The target was EthD, the ethyl tert-butyl ether degradation protein from Alphaproteobacteria.

Target sequence: MPMPRFKMLVFSEPFEGREEDFNTWYTGRHLDDICALPGFSGAQRFKLHSVSMGKTLNKYLAIYDLEHDDPDWVVENMFAHRDTAAMPIDPAFNLDATTVMVYEELTPPVTAKS

Starting nanobody, numbered sequentially along its chain: QVQLVESGGGLVQPGGSLRLSCAASGSISSFSLMGWYRQAPGEQRESVASMIGDGGTPYADSVKGRFTISRDNAKNTVALQMNSLKPEDTAVYYCHALGKINKLYQFYWGQGTQVTVSS

Computed backbone of the complex, before any changes:
Amino acid sequence: MPMPRFKMLVFSEPFEGREEDFNTWYTGRHLDDICALPGFSGAQRFKLHSVSMGKTLNKYLAIYDLEHDDPDWVVENMFAHRDTAAMPIDPAFNLDATTVMVYEELTPPVTAKS
Amino acid sequence: QVQLVESGGGLVQPGGSLRLSCAASGSISSFSLMGWYRQAPGEQRESVASMIGDGGTPYADSVKGRFTISRDNAKNTVALQMNSLKPEDTAVYYCHALGKINKLYQFYWGQGTQVTVSS
Repeated sequence: MPMPRFKMLVFSEPFEGREEDFNTWYTGRHLDDICALPGFSGAQRFKLHSVSMGKTLNKYLAIYDLEHDDPDWVVENMFAHRDTAAMPIDPAFNLDATTVMVYEELTPPVTAKS
Repeated sequence: QVQLVESGGGLVQPGGSLRLSCAASGSISSFSLMGWYRQAPGEQRESVASMIGDGGTPYADSVKGRFTISRDNAKNTVALQMNSLKPEDTAVYYCHALGKINKLYQFYWGQGTQVTVSS
């Protein structure tokens, strides 16, 4: 039976003046460190381009593919690995400004027809 | 309203043992994660060990085989048994917990307890 699929969205930003260190650490290893944990199958980072309507949350977004029967455990296990040798957290990362959300997949992906 | 109170720190000789304990008090009935961080002077803090519900959590490589984490669900406590202590284990040890209220995770930290391993 296929396991349920989710997206974990991480909205974040660096401390002021630390953006280069933040991006170097995040792109250089952090996505891979999380994806090495059970329940994660992929990740991609994004930078805020514009806001056409609504409220800005954060400058950076990471979206993780999550497939597991217990997504709460997956997220809790990720928090348990934070600040270990397997998943160091760079001092540029502003945890207090970070939002983590998990959304359940309602549909399969829809692709544009050519 | 949630407080984490550590105990059991102190001065010990290399090769000795200490047992840290952390008691949670306040309005939260359960924690999804309880664990221990440490920070030595001039160092970044690091996770030493964490325990999710009924177990299954990493230890820092430097403490594997020497430290054991345990929880007492009836007392809402987490403990860290530290054996074969080395000078490099000298640090302030912080209790850490993750609580979930109405689908929102919140992080809690203790005040820290000093562990010094020195002859």

Every structure and binding effect described here was computed rather than measured, and remains a prediction however plausible it sounds.

The first trial made the swap p.Tyr105Arg in the binder's CDR3, where the tyrosine lay against the target's Glu76 and hydrogen-bonded to it. Compared with the starting design, predicted binding was far weaker, and the swap was dropped. The variant could not be placed on the target with any confidence. Arginine would seem a natural partner for glutamate, but without a reliable structure the loss went unexplained.

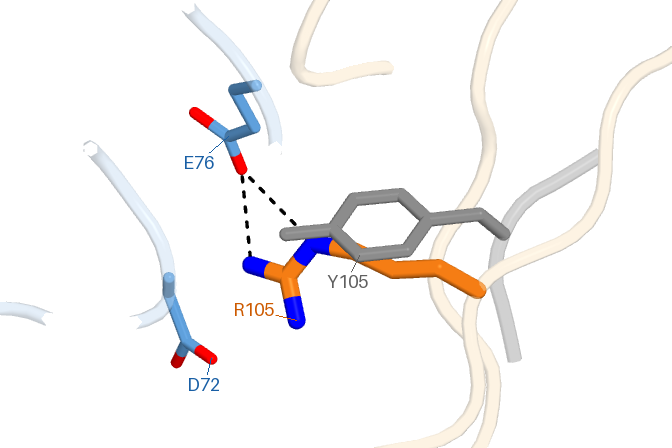
The swap p.Tyr105Arg near the target's Asp72 and Glu76, with the old side chain gray, the new one orange and target residues blue. Only one of the repeated predictions is pictured each time, with dashes for its possible hydrogen bonds; the text goes by what most predictions agree on, which may be fewer bonds.

Trial 2 made p.Pro58Ile in CDR2, where the proline rested on the target's Ala80 and His81. After this swap the predicted affinity was higher, and the variant became the best design so far. Isoleucine kept the same partners, while the binder's Ile52 moved from the target's Ala80 to Trp73. A branched side chain may have fitted this helical surface better, or removing proline may have let the loop resettle.

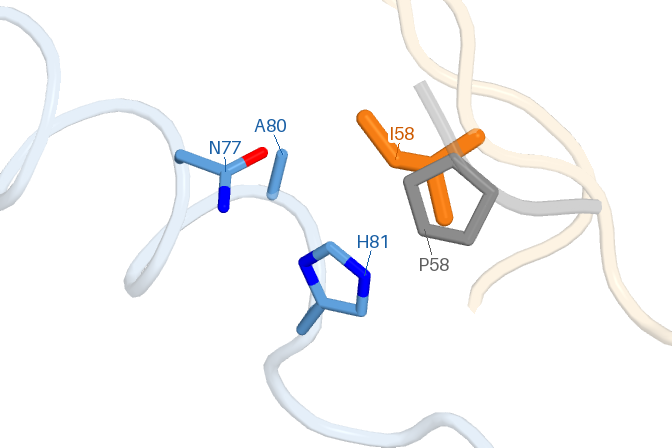
The swap p.Pro58Ile with the target's Asn77, Ala80 and His81.

Trial 3 returned to p.Tyr105Arg, now with Ile58 in place, again replacing the tyrosine bonded to the target's Glu76. The variant showed essentially unchanged predicted binding and was not kept. Arg105 formed a salt bridge with the target's Asp72, while Glu76 gained contact with the binder's Ile52 and a hydrogen bond to its Gly53 backbone. These may have offset the missing tyrosine. The contrast with the first trial showed how much a swap's predicted effect could depend on the surrounding design.

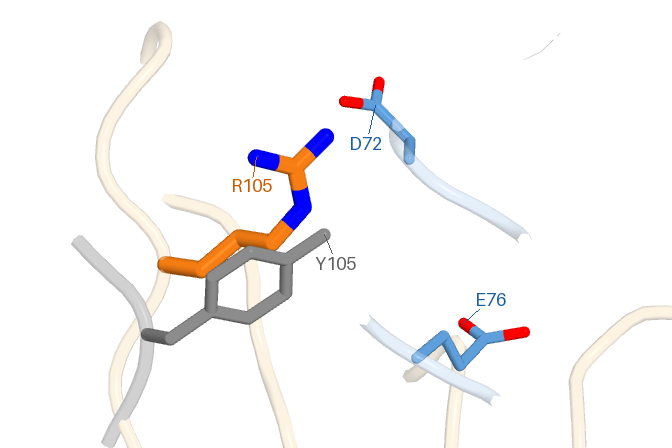
The swap p.Tyr105Arg beside the target's Asp72 and Glu76.

Trial 4 combined p.Leu33Ile in CDR1 with p.Ile52Tyr in CDR2. The leucine had touched the target's Phe79 and Ala80, and the isoleucine its Trp73. Judged against the best design so far, the pair conferred greatly diminished binding in the model and was discarded. Ile33 left Phe79 for Glu76, Tyr52 left Trp73 for Ala80 and a hydrogen bond to Asn77, and the binder's Ser50 lost Ala80. Giving up nonpolar contact with the aromatic rings probably hurt, though neither swap could be blamed alone.

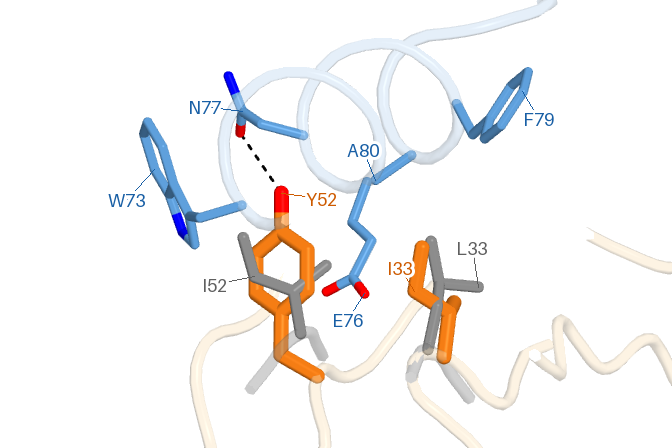
The swaps p.Leu33Ile and p.Ile52Tyr with the target's Trp73, Glu76, Asn77, Phe79 and Ala80.

Trial 5 made p.Phe107Ile in CDR3, replacing a ring that leaned on the target's Phe79. In this binder, the swap did not appreciably alter predicted binding, so phenylalanine stayed. Ile107 still met Phe79 and also reached the target's Leu95, although the binder's Tyr105 lost its hydrogen bond to Glu76. A nonpolar side chain without a ring apparently sufficed here.

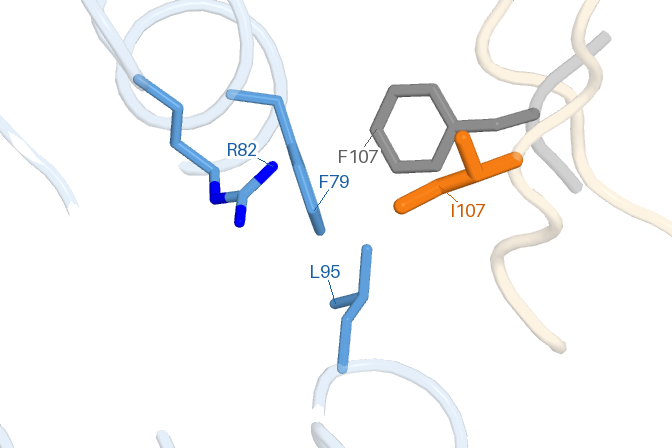
The swap p.Phe107Ile with the target's Phe79, Arg82 and Leu95.

Trial 6 made p.Ile58Thr at the CDR2 position touching the target's Ala80 and His81. With threonine swapped in, the design was expected to bind much like the best design so far, which was retained. Thr58 held the same partners, though the binder's Ser50 slipped off Ala80. Both isoleucine and threonine branch close to the backbone, so shape may have counted for more than strict hydrophobicity.

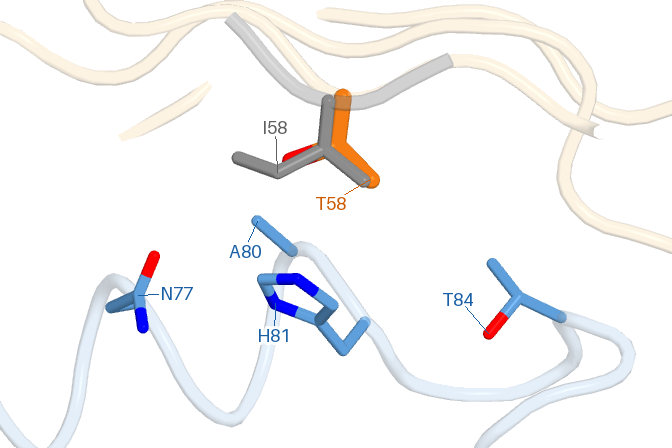
The swap p.Ile58Thr with the target's Asn77, Ala80, His81 and Thr84.

Trial 7 made p.Ser32Ile in CDR1, where the serine touched and hydrogen-bonded to the target's Glu76. Against the best design so far, modelled binding was weaker, and serine stayed. Ile32 met Glu76 without a hydrogen bond, and its neighbours shifted: the binder's Leu33 lost the target's Phe79, Ser50 lost Ala80, and Ile52 traded Trp73 for Ala80. A rigid, branched group may have been too awkward here, disturbing the packing around it.

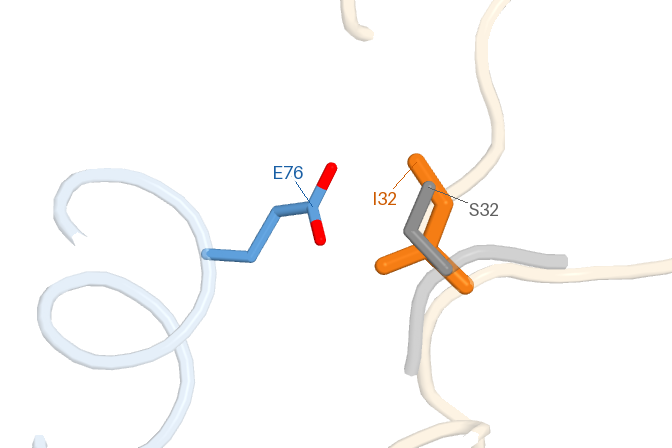
The swap p.Ser32Ile beside the target's Glu76.

Trial 8 paired p.Leu98Gln with p.Phe107Lys, changing CDR3 residues that both pressed on the target's Phe79. After these swaps the computed affinity was much lower, and neither was kept. No dependable bound structure emerged. Surrounding a phenyl ring with an amide and a charged amine probably removed favorable hydrophobic burial, but the share belonging to each swap was unknown.

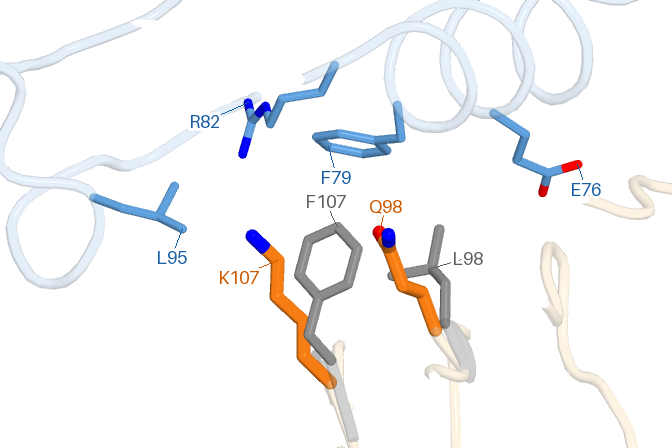
The swaps p.Leu98Gln and p.Phe107Lys, overlaid on the earlier design's pose, with the target's Glu76, Phe79, Arg82 and Leu95.

Trial 9 made p.Gly56Thr in CDR2, at a glycine with no consistent target contact. The variant showed better predicted binding and became the best design so far. Thr56 only grazed the target's Trp73 and Asn77, while the binder's Ile52 gained contact with Glu76. Such light contact hardly explained the gain, though replacing a flexible glycine might have steadied the loop.

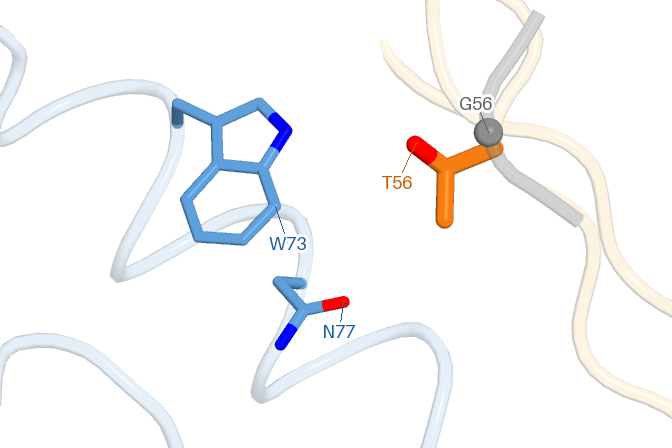
The swap p.Gly56Thr with the target's Trp73 and Asn77.

Trial 10 combined p.Thr56Tyr with p.Phe107Ile. The threonine had brushed the target's Trp73 and Asn77, and the phenylalanine had rested on Phe79. Relative to the best design so far, the pair diminished predicted binding and was set aside. Tyr56 settled against Trp73 and Ile107 kept Phe79; the binder's Ile52 gained Ala80, but its Asp54 lost a hydrogen bond to Trp73. Because p.Phe107Ile had been neutral earlier, crowding by the tyrosine seemed the likelier cause, although it was never tried alone.

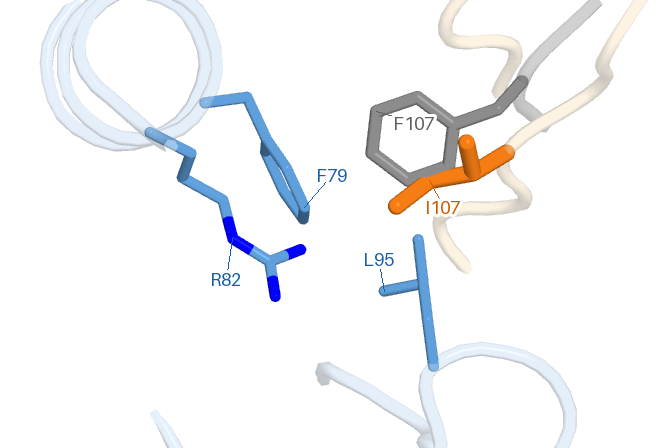
The swap p.Phe107Ile shown with the target's Phe79, Arg82 and Leu95.

Trial 11 made p.Ser32Ala, removing the CDR1 hydroxyl that bonded to the target's Glu76. In this binder, the swap left predicted binding about the same and was not adopted. Ala32 still touched Glu76, and the other contacts held. The serine's hydrogen bond therefore seemed dispensable, suggesting that isoleucine's earlier penalty came from its shape.

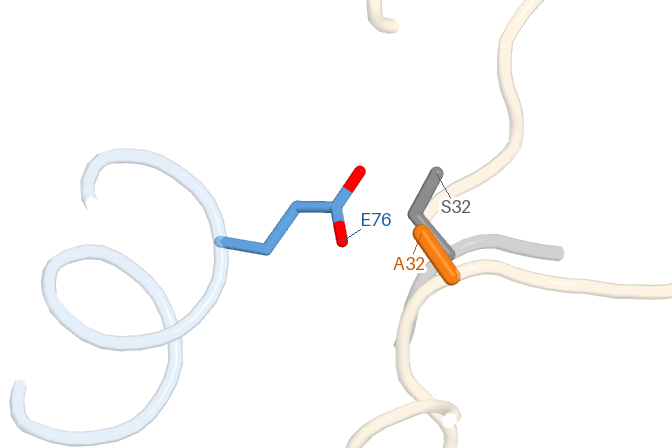
The swap p.Ser32Ala beside the target's Glu76.

Trial 12 made p.Ile58Glu, again at the CDR2 position lying over the target's Ala80 and His81. With glutamate there, the design ended up a weaker binder in the model, so isoleucine remained. Glu58 hydrogen-bonded to His81 but left Ala80. The binder's Ser50 exchanged its packing on Ala80 for a bond to that residue's backbone, Ile52 lost the target's Asn77, and Phe107 gained Leu95. The new hydrogen bonds probably could not repay the lost packing and the cost of partly burying a charge.

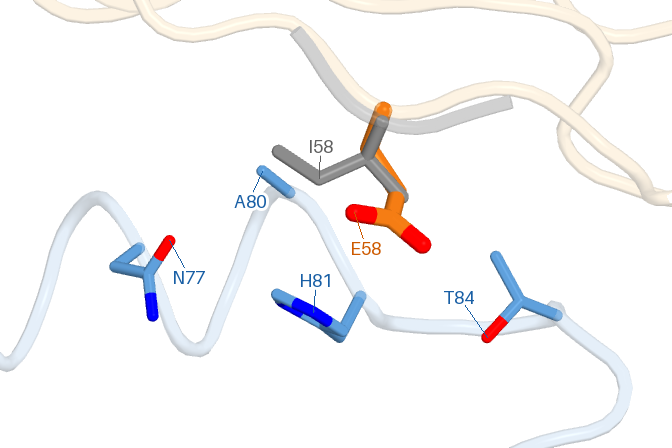
The swap p.Ile58Glu with the target's Asn77, Ala80, His81 and Thr84.

Trial 13 made p.Tyr105Leu in CDR3, where the tyrosine now touched the target's Phe79 as well as bonding to Glu76. Predicted binding was weaker than for the best design so far, and the swap was dropped. Leu105 kept only Phe79. The binder's Phe107 gained the target's Leu95, but Ser32 also lost its hydrogen bond to Glu76. A purely nonpolar residue at 105 may have left this acidic stretch short of polar partners.

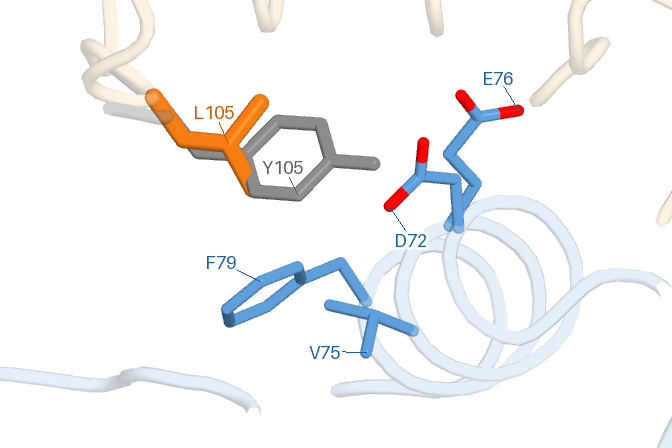
The swap p.Tyr105Leu with the target's Asp72, Val75, Glu76 and Phe79.

Trial 14 joined p.Ser32Arg with p.Tyr105His. Both old residues had hydrogen-bonded to the target's Glu76, and the tyrosine had also touched Phe79. After these swaps the predicted affinity was about the same, and neither was carried forward. Arg32 formed a salt bridge with Glu76, while His105 kept the hydrogen bond and traded Phe79 for Asp72. The binder's Leu98 gained contact with Glu76 and Lys100 lay closer against Asp72, but Tyr37 lost its bond to the target's Arg82 backbone. Gains and losses may have cancelled.

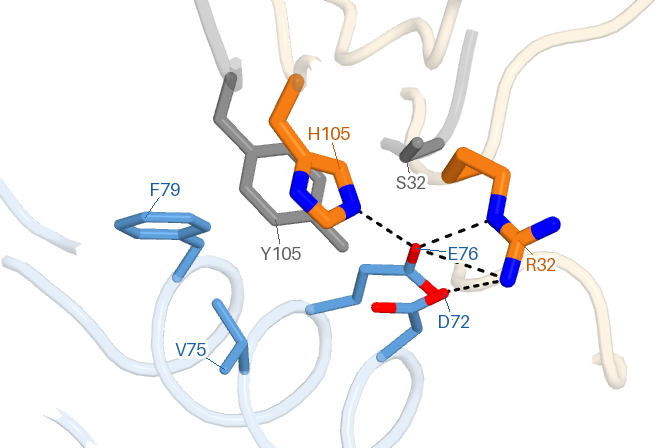
The swaps p.Ser32Arg and p.Tyr105His with the target's Asp72, Val75, Glu76 and Phe79.

Trial 15 paired p.Ser32Arg with p.Ile52Leu. The serine had bonded to the target's Glu76, and the isoleucine had lain across Trp73, Glu76 and Asn77. The variant showed better computed binding and became the best design so far. Arg32 formed salt bridges with the target's Asp72 and Glu76, while Leu52 kept isoleucine's partners. Arginine's long, flexible, positive side chain plausibly suited the acidic patch, and leucine may have fitted more snugly, but neither swap was tried alone.

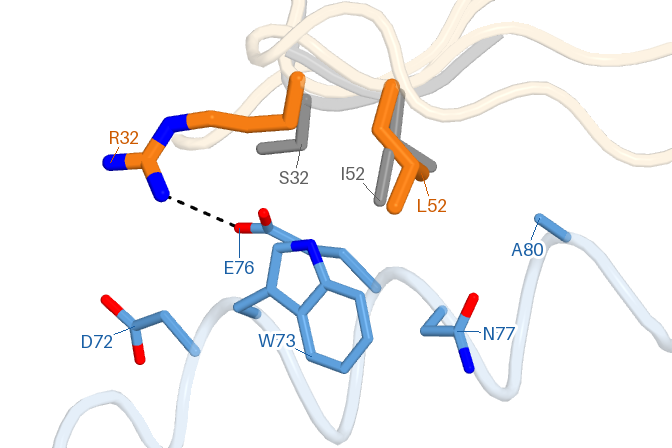
The swaps p.Ser32Arg and p.Ile52Leu with the target's Asp72, Trp73, Glu76, Asn77 and Ala80.

Trial 16 made p.Asp54Trp in CDR2, where the aspartate hydrogen-bonded to the target's Trp73. Judged against the best design so far, the swap conferred diminished binding in the prediction, and aspartate stayed. Trp54 found no lasting contact with the target. A useful hydrogen bond had apparently been exchanged for bulk with nothing to rest on.

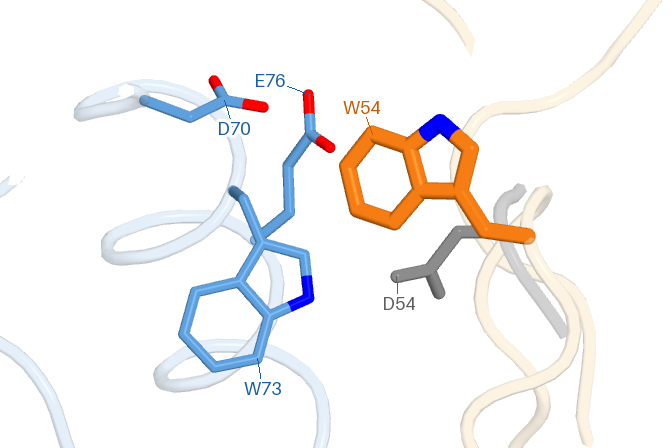
The swap p.Asp54Trp with the target's Asp70, Trp73 and Glu76.

Trial 17 made p.Phe31Leu at a CDR1 position with no regular target contact. In this binder, the swap did not noticeably alter modelled binding and was not kept. Leu31 also stayed clear of the target, while the binder's Tyr105 gained the target's Val75 and Leu33 lost Phe79. Position 31 seemed to affect the interface only indirectly.

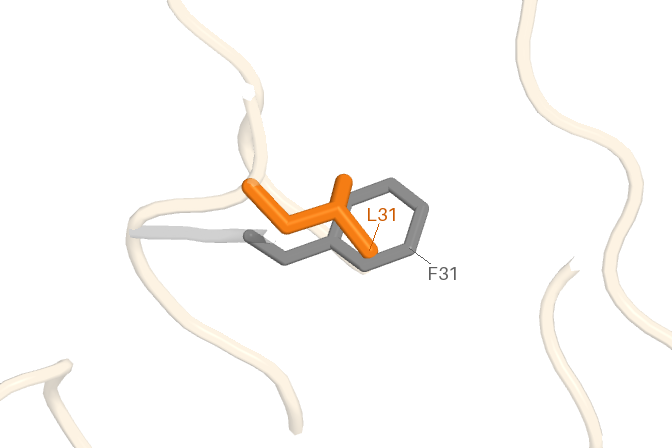
The swap p.Phe31Leu, with no target residue near enough to be drawn.

Trial 18 made p.Lys100Leu in CDR3, where the lysine formed a salt bridge with the target's Asp72. With leucine swapped in, the design was predicted to bind much like the best design so far, so lysine stayed. Leu100 made no persistent contact, and the binder's Arg32 also lost its bridge to Asp72. Those ion pairs apparently contributed little, perhaps because water competed for the charges.

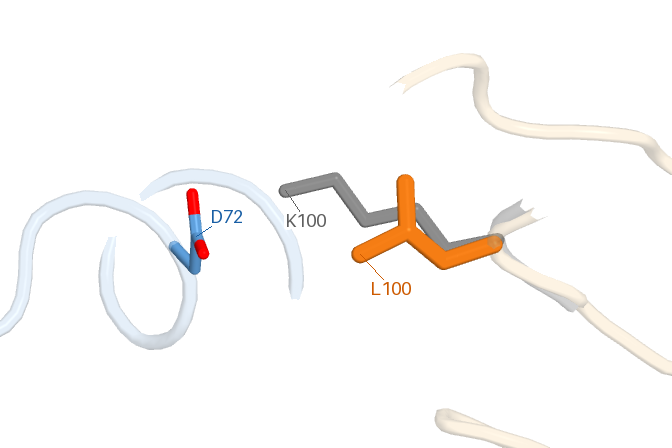
The swap p.Lys100Leu beside the target's Asp72.

The best design overall came from trial 15 and carried p.Ser32Arg, p.Ile52Leu, p.Gly56Thr and p.Pro58Ile. It was predicted to bind far better than the starting nanobody, with a confidently modelled interface.

Final sequence: QVQLVESGGGLVQPGGSLRLSCAASGSISSFRLMGWYRQAPGEQRESVASMLGDGTTIYADSVKGRFTISRDNAKNTVALQMNSLKPEDTAVYYCHALGKINKLYQFYWGQGTQVTVSS

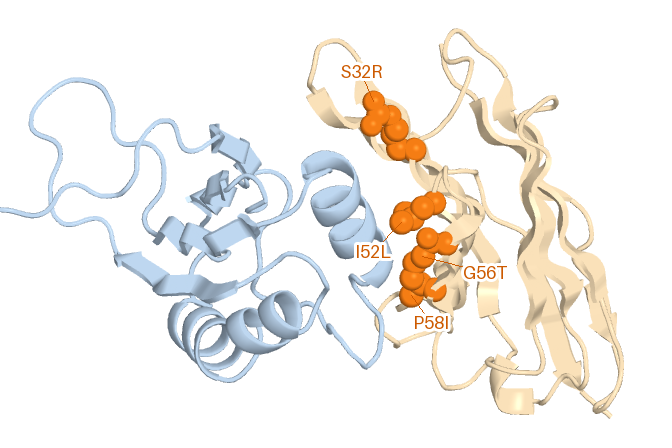
The whole final complex, with the target pale blue, the binder pale orange and side chains that differ from the start as orange spheres.

Taken together, the predictions favored a binder that covered the target's helical stretch from Asp72 to His81. Around the target's Phe79 and Ala80, they favored nonpolar side chains at binder positions 33, 98 and 107, with isoleucine able to replace phenylalanine at 107 on its own. In CDR2, the preferred arrangement was leucine or isoleucine at 52 across the target's Trp73, Glu76 and Asn77, aspartate at 54 bonding to Trp73, threonine at 56, and an uncharged, branched residue at 58 over Ala80 and His81.

Near the target's Glu76, the predictions favored tyrosine at binder position 105 and, at 32, either a small residue or arginine, which brought a gain when paired with Leu52. Salt bridges to the target's Asp72 appeared optional. The binder's framework residues Tyr37, Gln44 and Ser47 held the target's loop at Arg82, Asp83, Ile89 and Pro91, but were never swapped, so their preferences remained unknown.

The predictions disfavored isoleucine at binder position 32, tryptophan at 54, glutamate at 58 and leucine at 105, while arginine at 105 was at best neutral. They also argued against making 98 and 107 polar together, and against the pairs that put tyrosine at 52 or 56. Across these trials, a new hydrogen bond or salt bridge was no guarantee of better predicted binding, especially when nonpolar packing was lost to make it.